Nanobody variants against a halobacterial cupin protein

The target was a cupin domain-containing protein from Halobacteria.

Target sequence: MRKARIEEIDSWMGPAGIKRPLTEALGTEDVAINYYELDPGESFAFGYHRHEGQEEVFYVLEGEATFETGEPRGGSESTSGGTASEDGEETVSAGEAVRFAPGEWQQGRNRGEGRVRALALGAPQESGETTILRECPDCGERTEQGIDRAGDADALVTRCVDCGAETGRFT

Starting nanobody, numbered sequentially along the chain: QLQLVESGGGLVQAGGSMRLSCAASGFSVIKHMGWHRQAPGKQRELVAKIKGDDTRYDDSVKGRFTISRDNTKNTVYLQMNSLKVEDTAVYYCAAAALEEGLFFIYWGQGTQVTVSS

Co-folded model of the target and the binder:
Amino acid sequence: MRKARIEEIDSWMGPAGIKRPLTEALGTEDVAINYYELDPGESFAFGYHRHEGQEEVFYVLEGEATFETGEPRGGSESTSGGTASEDGEETVSAGEAVRFAPGEWQQGRNRGEGRVRALALGAPQESGETTILRECPDCGERTEQGIDRAGDADALVTRCVDCGAETGRFT
Amino acid sequence: QLQLVESGGGLVQAGGSMRLSCAASGFSVIKHMGWHRQAPGKQRELVAKIKGDDTRYDDSVKGRFTISRDNTKNTVYLQMNSLKVEDTAVYYCAAAALEEGLFFIYWGQGTQVTVSS
């Protein structure tokens, strides 16, 4: 039996203001567990993504998260027009949960004005291959991303795998 | 512990050929590997990338360079034919490798390729 206090776990750098992994602290072997806090505008993920072999469940503890789902469309992302180019947008509020099957595309965001708190569970524990898409300004379409550690080690950078352009920066 | 080691660089005359190798060690899962290059005073740029059977090349090297991979040795190769003076650069191996659920980009130390006229 192992117990951990979430607030004693160091937060990891990334797109969420707080990400505290419980996996190592609890010694789980079959499931990955992460605690998240999102300020307005933040996301659980670096981009629109899928896990080839891992299912993922989000359980919202506080606030309201919006999840985009569905097959990606090249060169197009939902923007200022409010147009839903993907049919799978879902709002998940406190006390609700959502599941994504292995291979399903998804990204959760805080589009509200308050804080979101959530637990994320993944099984099997190892995600395997994860494909991350972001709009690349130089290519003009959504492209696959790799994560590069900034030279000063104070940030994580998403880079277009097709051209190397920086598409996002996270502290 | 985690290392990408490039080899095979050096001096070659224009029109010649050269083969670069990059051996990866200490990585658990590698998603894709590739080669970048940086000429003096220029930004590092992608040359070629391989993911499974998919390959991608910068337009300036298409038809002249070939990337290949030996998964049993975690080694990637860049065969460079019909070399031009403009190909002179430091060539860096890159690998996207799994670390804590995400694929991070790792870089080698680089190997100099000099193409003389």
């Amino acid at each position: 039996m192992r117990k951990a206090r979430i607030e004693e776990i160091d937060s990891w750098m990334g797109p969420a203001g707080i990400k505290r992994p419980l996996t190592e602290a609890l010694g789980t072997e079959d499931v990955a567990i992460n605690y998240y806090e999102l300020d307005p505008g933040e996301s659980f993920a670096f981009g629109y993504h899928r896990h080839e072999g891992q299912e993922e469940v989000f359980y919202v503890l506080e606030g309201e998260a919006t999840f985009e789902t569905g097959e990606p469309r090249g060169g197009s992302e939902s923007t200022s027009g409010g147009t839903a180019s993907e049919d799978g947008e879902e709002t998940v509020s406190a006390g609700e949960a959502v599941r994504f099957a292995p291979g399903e595309w998804q990204q959760g965001r805080n589009r509200g004005e308050g804080r979101v708190r959530a637990l994320a569970l993944g099984a099997p524990q190892e995600s395997g291959e994860t494909t991350i898409l972001r709009e690349c300004p130089d290519c003009g379409e959504r492209t696959e991303q790799g994560i590069d550690r900034a030279g000063d080690a104070d940030a994580l950078v998403t880079r277009c795998v097709d051209c190397g352009a920086e598409t996002g920066r996270f502290t | 512990q985690l290392q990408l080691v490039e080899s095979g660089g050096g001096l070659v005359q224009a029109g010649g050929s050269m083969r670069l190798s990059c051996a990866a060690s200490g990585f658990s899962v590698i998603k894709h590997m590739g080669w970048h290059r940086q000429a003096p005073g220029k930004q590092r740029e992608l040359v070629a990338k391989i993911k499974g059977d998919d390959t991608r090349y910068d337009d300036s090297v298409k038809g002249r360079f070939t990337i290949s991979r030996d998964n049993t040795k975690n080694t990637v190769y860049l065969q460079m034919n019909s070399l031009k003076v403009e190909d002179t650069a430091v060539y860096y191996c890159a690998a996207a490798a799994l670390e804590e659920g995400l694929f991070f980009i790792y870089w080698g130390q680089g190997t100099q390729v000099t193409v003389s006229s």

All structures and binding outcomes here were computed predictions, with no experimental measurement behind them.

Design 1. The first mutation was K to L at position 31, in the binder's CDR1, where lysine had formed a salt bridge with target E144 and a hydrogen bond to the backbone of target T130. Following this mutation, the complex showed impaired predicted binding. No reliable pose emerged, perhaps because leucine can make neither polar contact. The starting design remained the current lead.

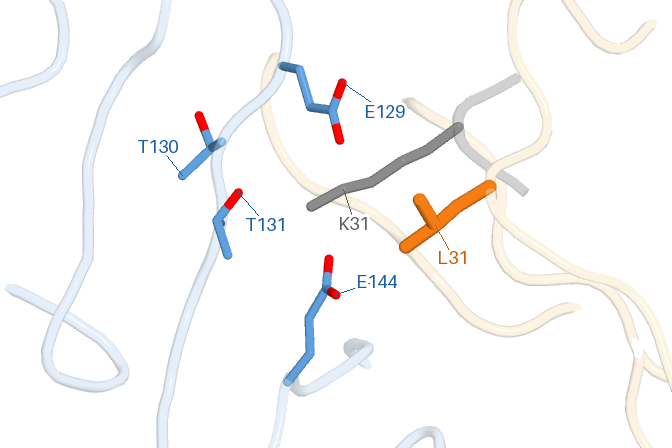
K to L at position 31, with the old side chain gray, the new one orange, and target E129, T130, T131 and E144 blue. The close-ups each come from a single predicted structure, whose polar contacts are dashed; the text counts only contacts that most of the models share.

Design 2. The mutation was I to W at position 105, in CDR3. Isoleucine had rested against target G146, I147 and D148, with a backbone hydrogen bond to I147. Predicted affinity improved greatly, and this design became the current lead. Tryptophan kept that bond and the packing on G146 and D148, reached target R159, V161 and G164, and hydrogen-bonded to the R159 backbone. The pose shifted, bringing binder G101 and L102 against target T130. The large indole probably helped by spanning two stretches of the target while offering a hydrogen-bond donor.

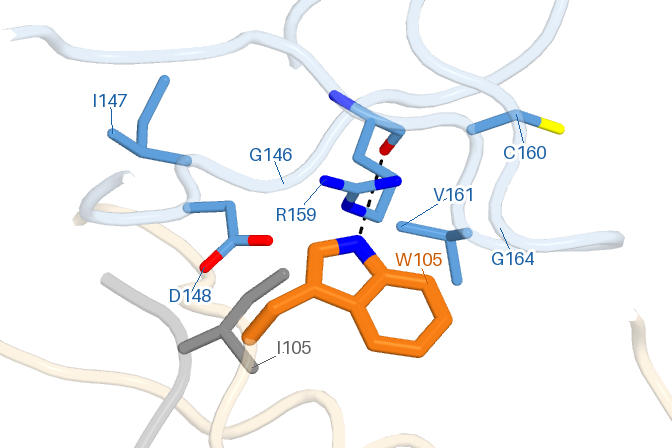
I to W at position 105, with target G146, I147, D148, R159, V161 and G164.

Design 3. This design combined G to R at position 101 with W to I at position 105. Glycine had paired backbone to backbone with target T130, while tryptophan had covered the patch around target D148 and R159. In the model, the pair seemed to hurt binding badly. The binder could not be placed with confidence. Undoing the tryptophan was a likely cause, so arginine's share remained unknown.

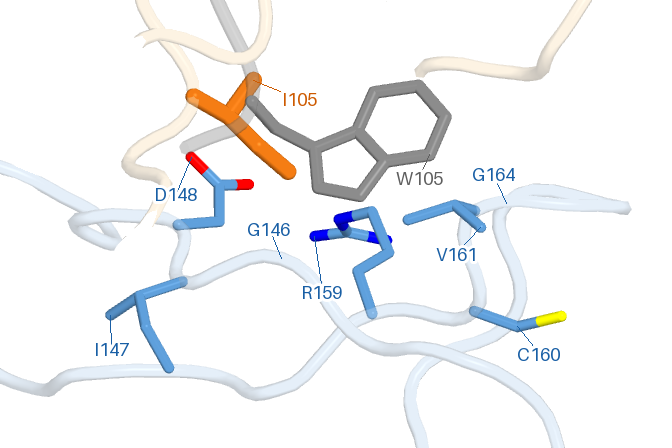
W to I at position 105, with target G146, I147, D148, R159 and V161.

Design 4. Next came G to Y at position 101 and F to V at position 104. Glycine had bonded to the backbone of target T130, and phenylalanine had lain against target I147 and R149. Following these mutations, predicted binding was severely impaired. No dependable pose was found. Tyrosine may have crowded the loop, or valine may have covered too little surface, but neither mutation was tested alone.

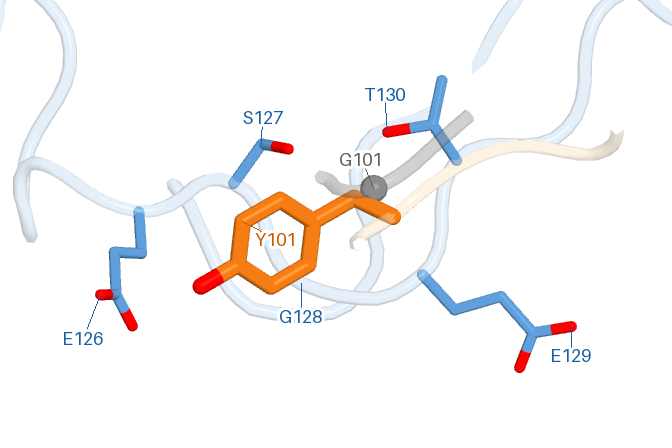
G to Y at position 101, with target S127, G128, E129 and T130.

Design 5. The mutation was L to Y at position 98, a CDR3 site with no persistent target contact. Predicted affinity diminished versus the current lead. Tyrosine met target G128, E129 and T130 and hydrogen-bonded to the T130 backbone, while binder F103 lost its contact with target E129. The added contacts may have come at the expense of how the rest of the loop sat.

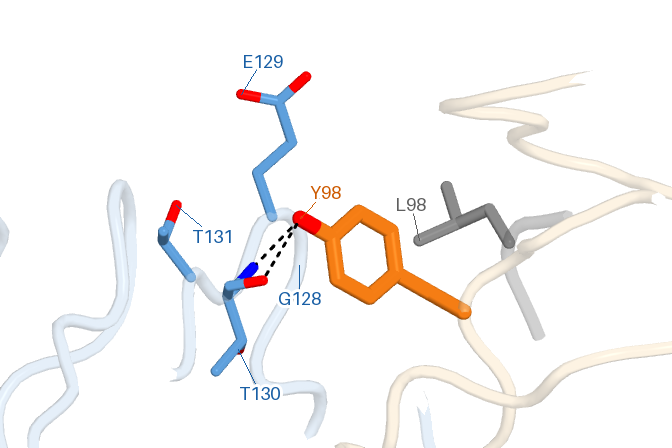
L to Y at position 98, with target G128, E129, T130 and T131.

Design 6. This design made A to N at position 96, where the CDR3 alanine had not steadily touched the target. The mutation seemed to help modelled binding, and it joined W105 in the current lead. Asparagine leaned on target V161, binder L98 reached target E129, and the backbone of binder G101 gained another hydrogen bond to target T130. The longer side chain plausibly filled a gap and settled the loop.

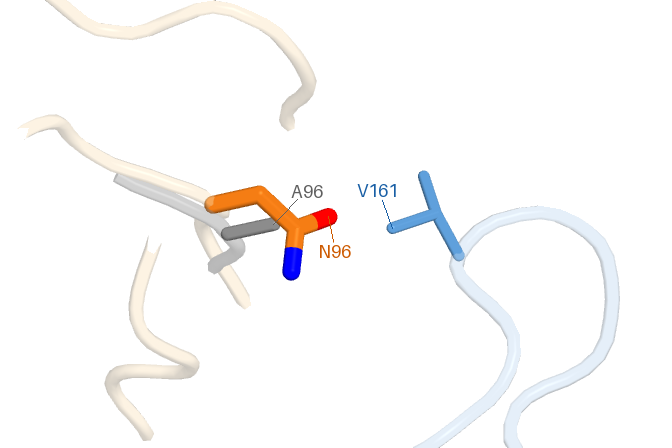
A to N at position 96, with target V161.

Design 7. The mutations were L to Y at position 98 and F to Y at position 104. Leucine had touched target E129, and phenylalanine target I147 and R149. Following the pair, the complex showed improved predicted binding, and both were carried into the current lead. Each tyrosine kept its predecessor's partners. Binder K51 gained a salt bridge with target D162, and binder F103 moved from target E129 to E144 and V161. Binder K31 lost its bridge to target E144, and binder N96 left target V161. Since Y98 had fared worse in design 5, the gain may have come from Y104, or from how Y98 behaved alongside Y104 and N96.

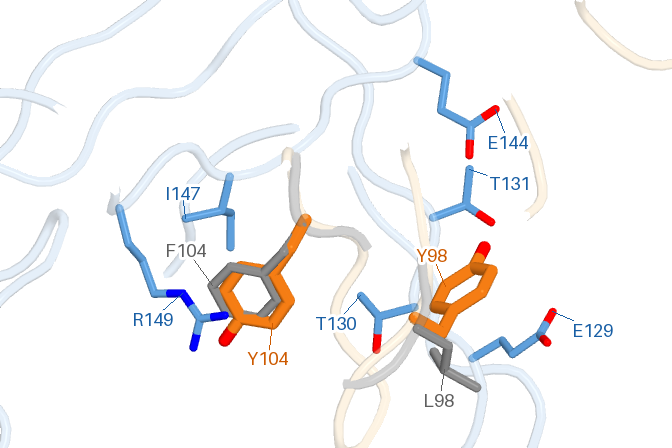
L to Y at position 98 and F to Y at position 104, with target E129, T130, E144, I147 and R149.

Design 8. The mutation was F to W at position 103, in CDR3. Phenylalanine had sat against target E144 and V161, its backbone bonded to target I147. Predicted affinity fell far below that of the current lead. Tryptophan kept the backbone bond but moved to target E129, touching it and hydrogen-bonding to it. Binder K49 lost its packing on target V161, and several salt bridges rearranged. The indole was probably too large for the space phenylalanine had occupied.

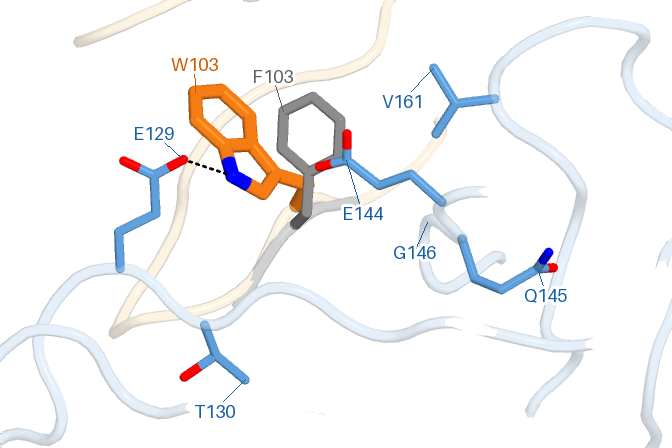
F to W at position 103, with target E129, E144, G146 and V161.

Design 9. This design paired E to N at position 99 with Y to F at position 106, both in CDR3. Glutamate had formed a salt bridge with target R149, which tyrosine only grazed. Together they seemed to hurt predicted binding sharply. Neither new residue held a target contact, and binder G101 lost its backbone pairing with target T130. Removing the charge opposite R149 was a plausible cause, although the missing hydroxyl could also have mattered.

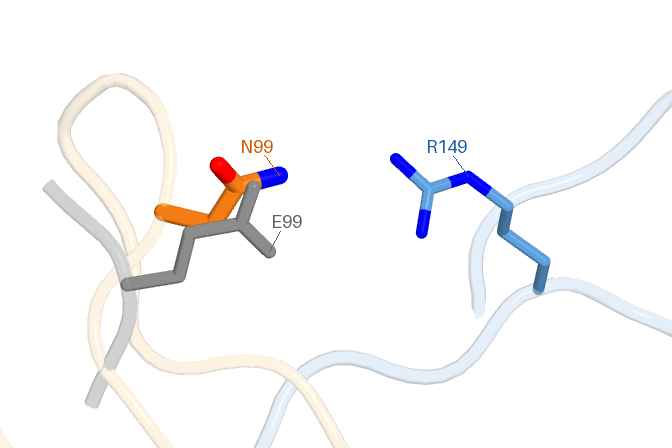
E to N at position 99, with target R149.

Design 10. The mutation was R to W at position 56, in CDR2, where arginine had lightly brushed target C139, D162 and C163. Following it, the complex showed impaired computed binding. Tryptophan found no lasting partner, binder K49 traded target V161 for the D162 backbone, and binder K51 lost its salt bridge. A flexible, positive side chain probably suited the area around acidic D162 better than a bulky ring.

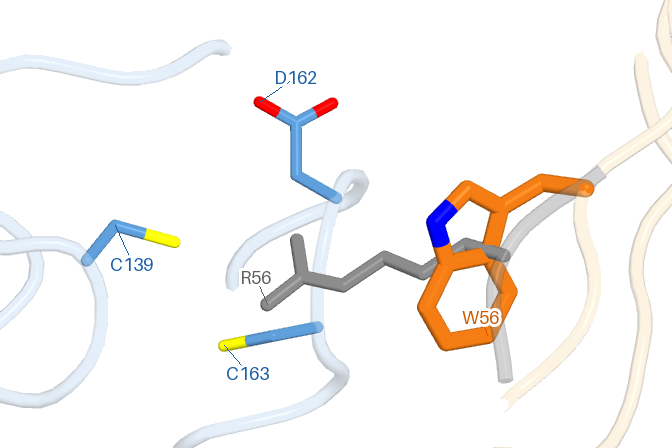
R to W at position 56, with target C139, D162 and C163.

Design 11. The mutations were K to R at position 51, in CDR2, and Y to R at position 98. Lysine had bridged to target D162, and tyrosine had rested on target E129. Predicted affinity was greatly diminished versus the current lead. Binder R51 held no steady contact despite keeping the charge, and R98 touched target E129 without forming a salt bridge. Binder G101 lost one bond to target T130, and F103 left target V161. This suggested a disturbed CDR3, though neither mutation was isolated.

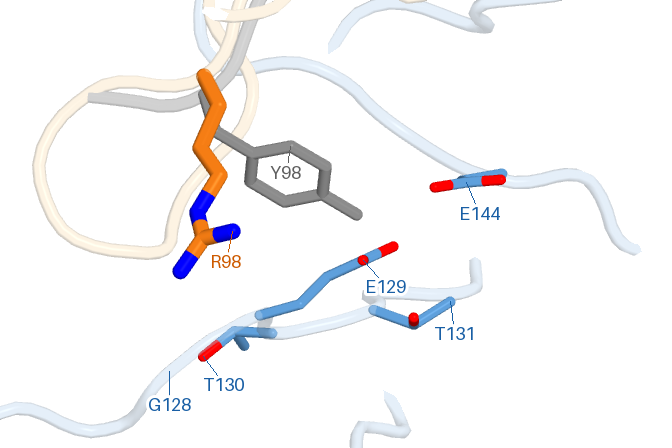
Y to R at position 98, with target G128, E129, T130 and E144.

Design 12. Here Y to H at position 98 replaced the ring that lay against target E129. The mutation seemed to hurt predicted binding. Histidine kept that contact and added a hydrogen bond to the backbone of target T130, while binder K31 bridged to E129. These contacts did not explain the decline, although a bond from position 98 to T130 had also accompanied the setback in design 5.

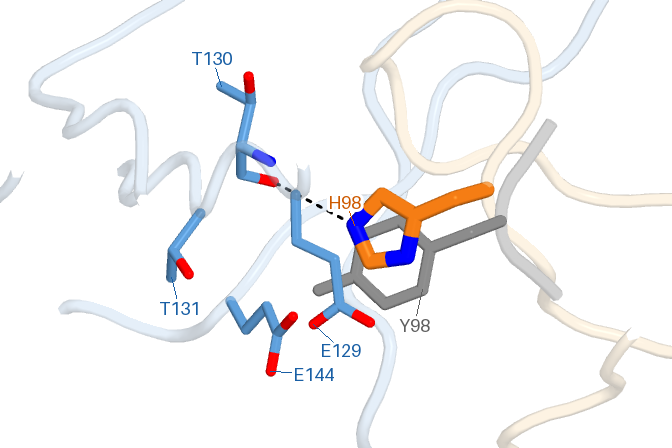
Y to H at position 98, with target E129, T130, T131 and E144.

Design 13. The mutation was F to Y at position 103, adding a hydroxyl to the ring beside target E144 and V161. Following it, modelled binding was impaired. Tyrosine kept both contacts and the backbone bond to target I147, so the contacts gave no clear explanation. One possibility was that the hydroxyl shed water without finding a partner.

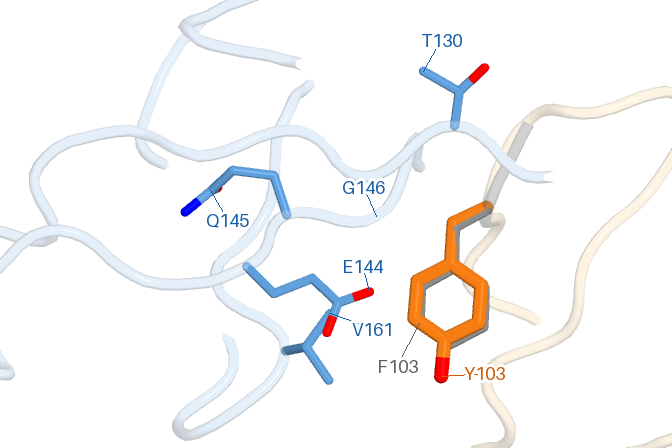
F to Y at position 103, with target T130, E144, G146 and V161.

Design 14. This design made Y to G at position 106, where tyrosine had only skimmed target R149. Predicted affinity dropped far below that of the current lead. The model gave no trustworthy pose. The ring may have supported the shape of CDR3 itself, a role that flexible glycine would fill poorly.

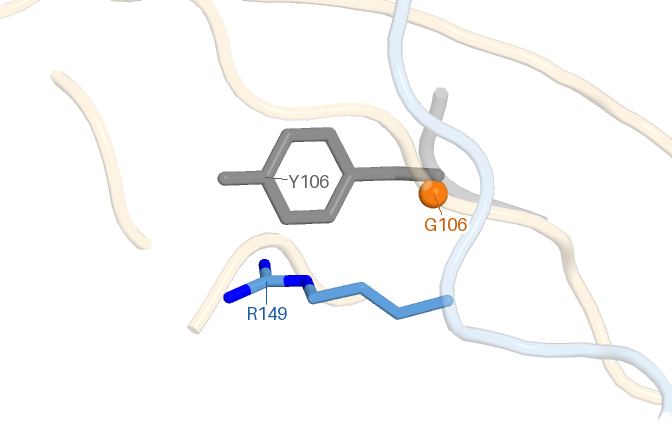
Y to G at position 106, laid onto the earlier design's pose, with target R149.

Design 15. The mutation was Y to D at position 104, whose ring had covered target I147 and R149. It seemed to hurt predicted binding severely. No convincing pose remained. Although aspartate might have attracted R149, it probably could not replace a broad ring against I147 and the arginine's long side chain.

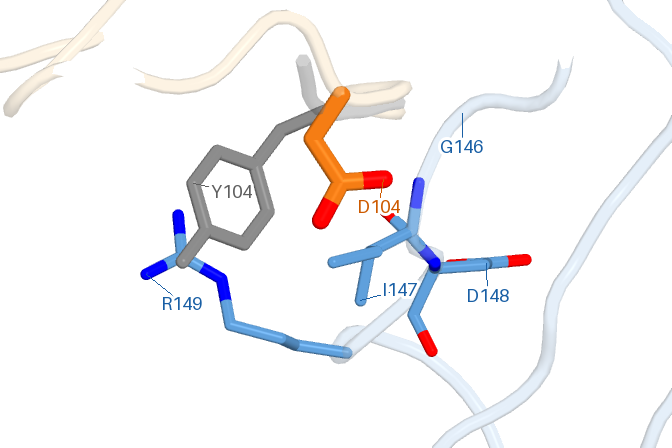
Y to D at position 104, laid onto the earlier design's pose, with target I147, D148 and R149.

Design 16. The mutation was K to F at position 51, where lysine had formed the salt bridge with target D162. Following it, predicted binding was essentially unchanged, and the current lead was kept. Phenylalanine made no steady contact, binder K49 lost its packing on target V161, and binder K31 gained a bridge to target E129. The K51 bridge therefore appeared dispensable, or was offset by the new one.

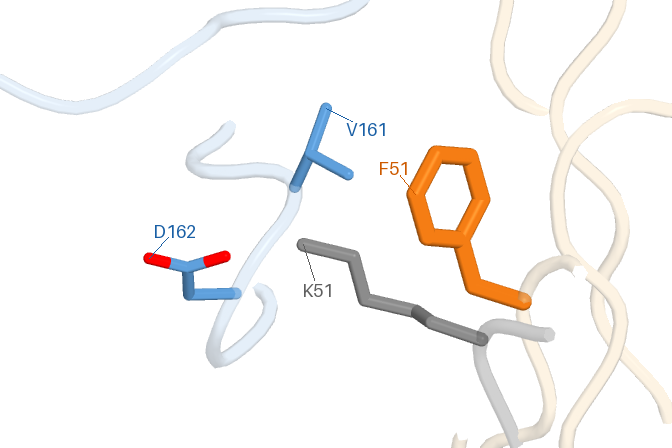
K to F at position 51, with target V161 and D162.

The best overall was design 7, with a confidently modelled interface and far better predicted binding than the start. It carried A to N at position 96, L to Y at position 98, F to Y at position 104 and I to W at position 105.

Final sequence: QLQLVESGGGLVQAGGSMRLSCAASGFSVIKHMGWHRQAPGKQRELVAKIKGDDTRYDDSVKGRFTISRDNTKNTVYLQMNSLKVEDTAVYYCAANAYEEGLFYWYWGQGTQVTVSS

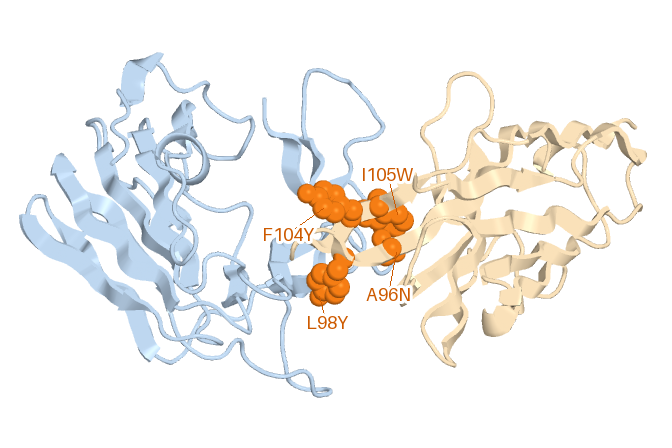
The whole final complex, with the target pale blue, the binder pale orange and the side chains that differ from the start as orange spheres.

Against this target, the predictions favored a CDR3 that bonded through its backbone, from positions 103 and 105 to target I147 and from G101 to target T130, with aromatic side chains sized to each site. Tryptophan at binder position 105 gave the clearest gain. Position 103 preferred phenylalanine to tyrosine or tryptophan, position 104 suited an aromatic ring rather than aspartate, and position 96 preferred asparagine to alanine. Tyrosine at 98 depended on its context.

The predictions also favored keeping binder Y106 and R56 despite their light contacts, and K31 at least in the starting design, while K51 was replaceable by phenylalanine. Binder G101 and E99 looked worth preserving, though each was changed only in pairs. The models argued against stripping rings from CDR3, enlarging position 103, or assuming that an extra hydrogen bond near target E129 and T130 would improve the fit.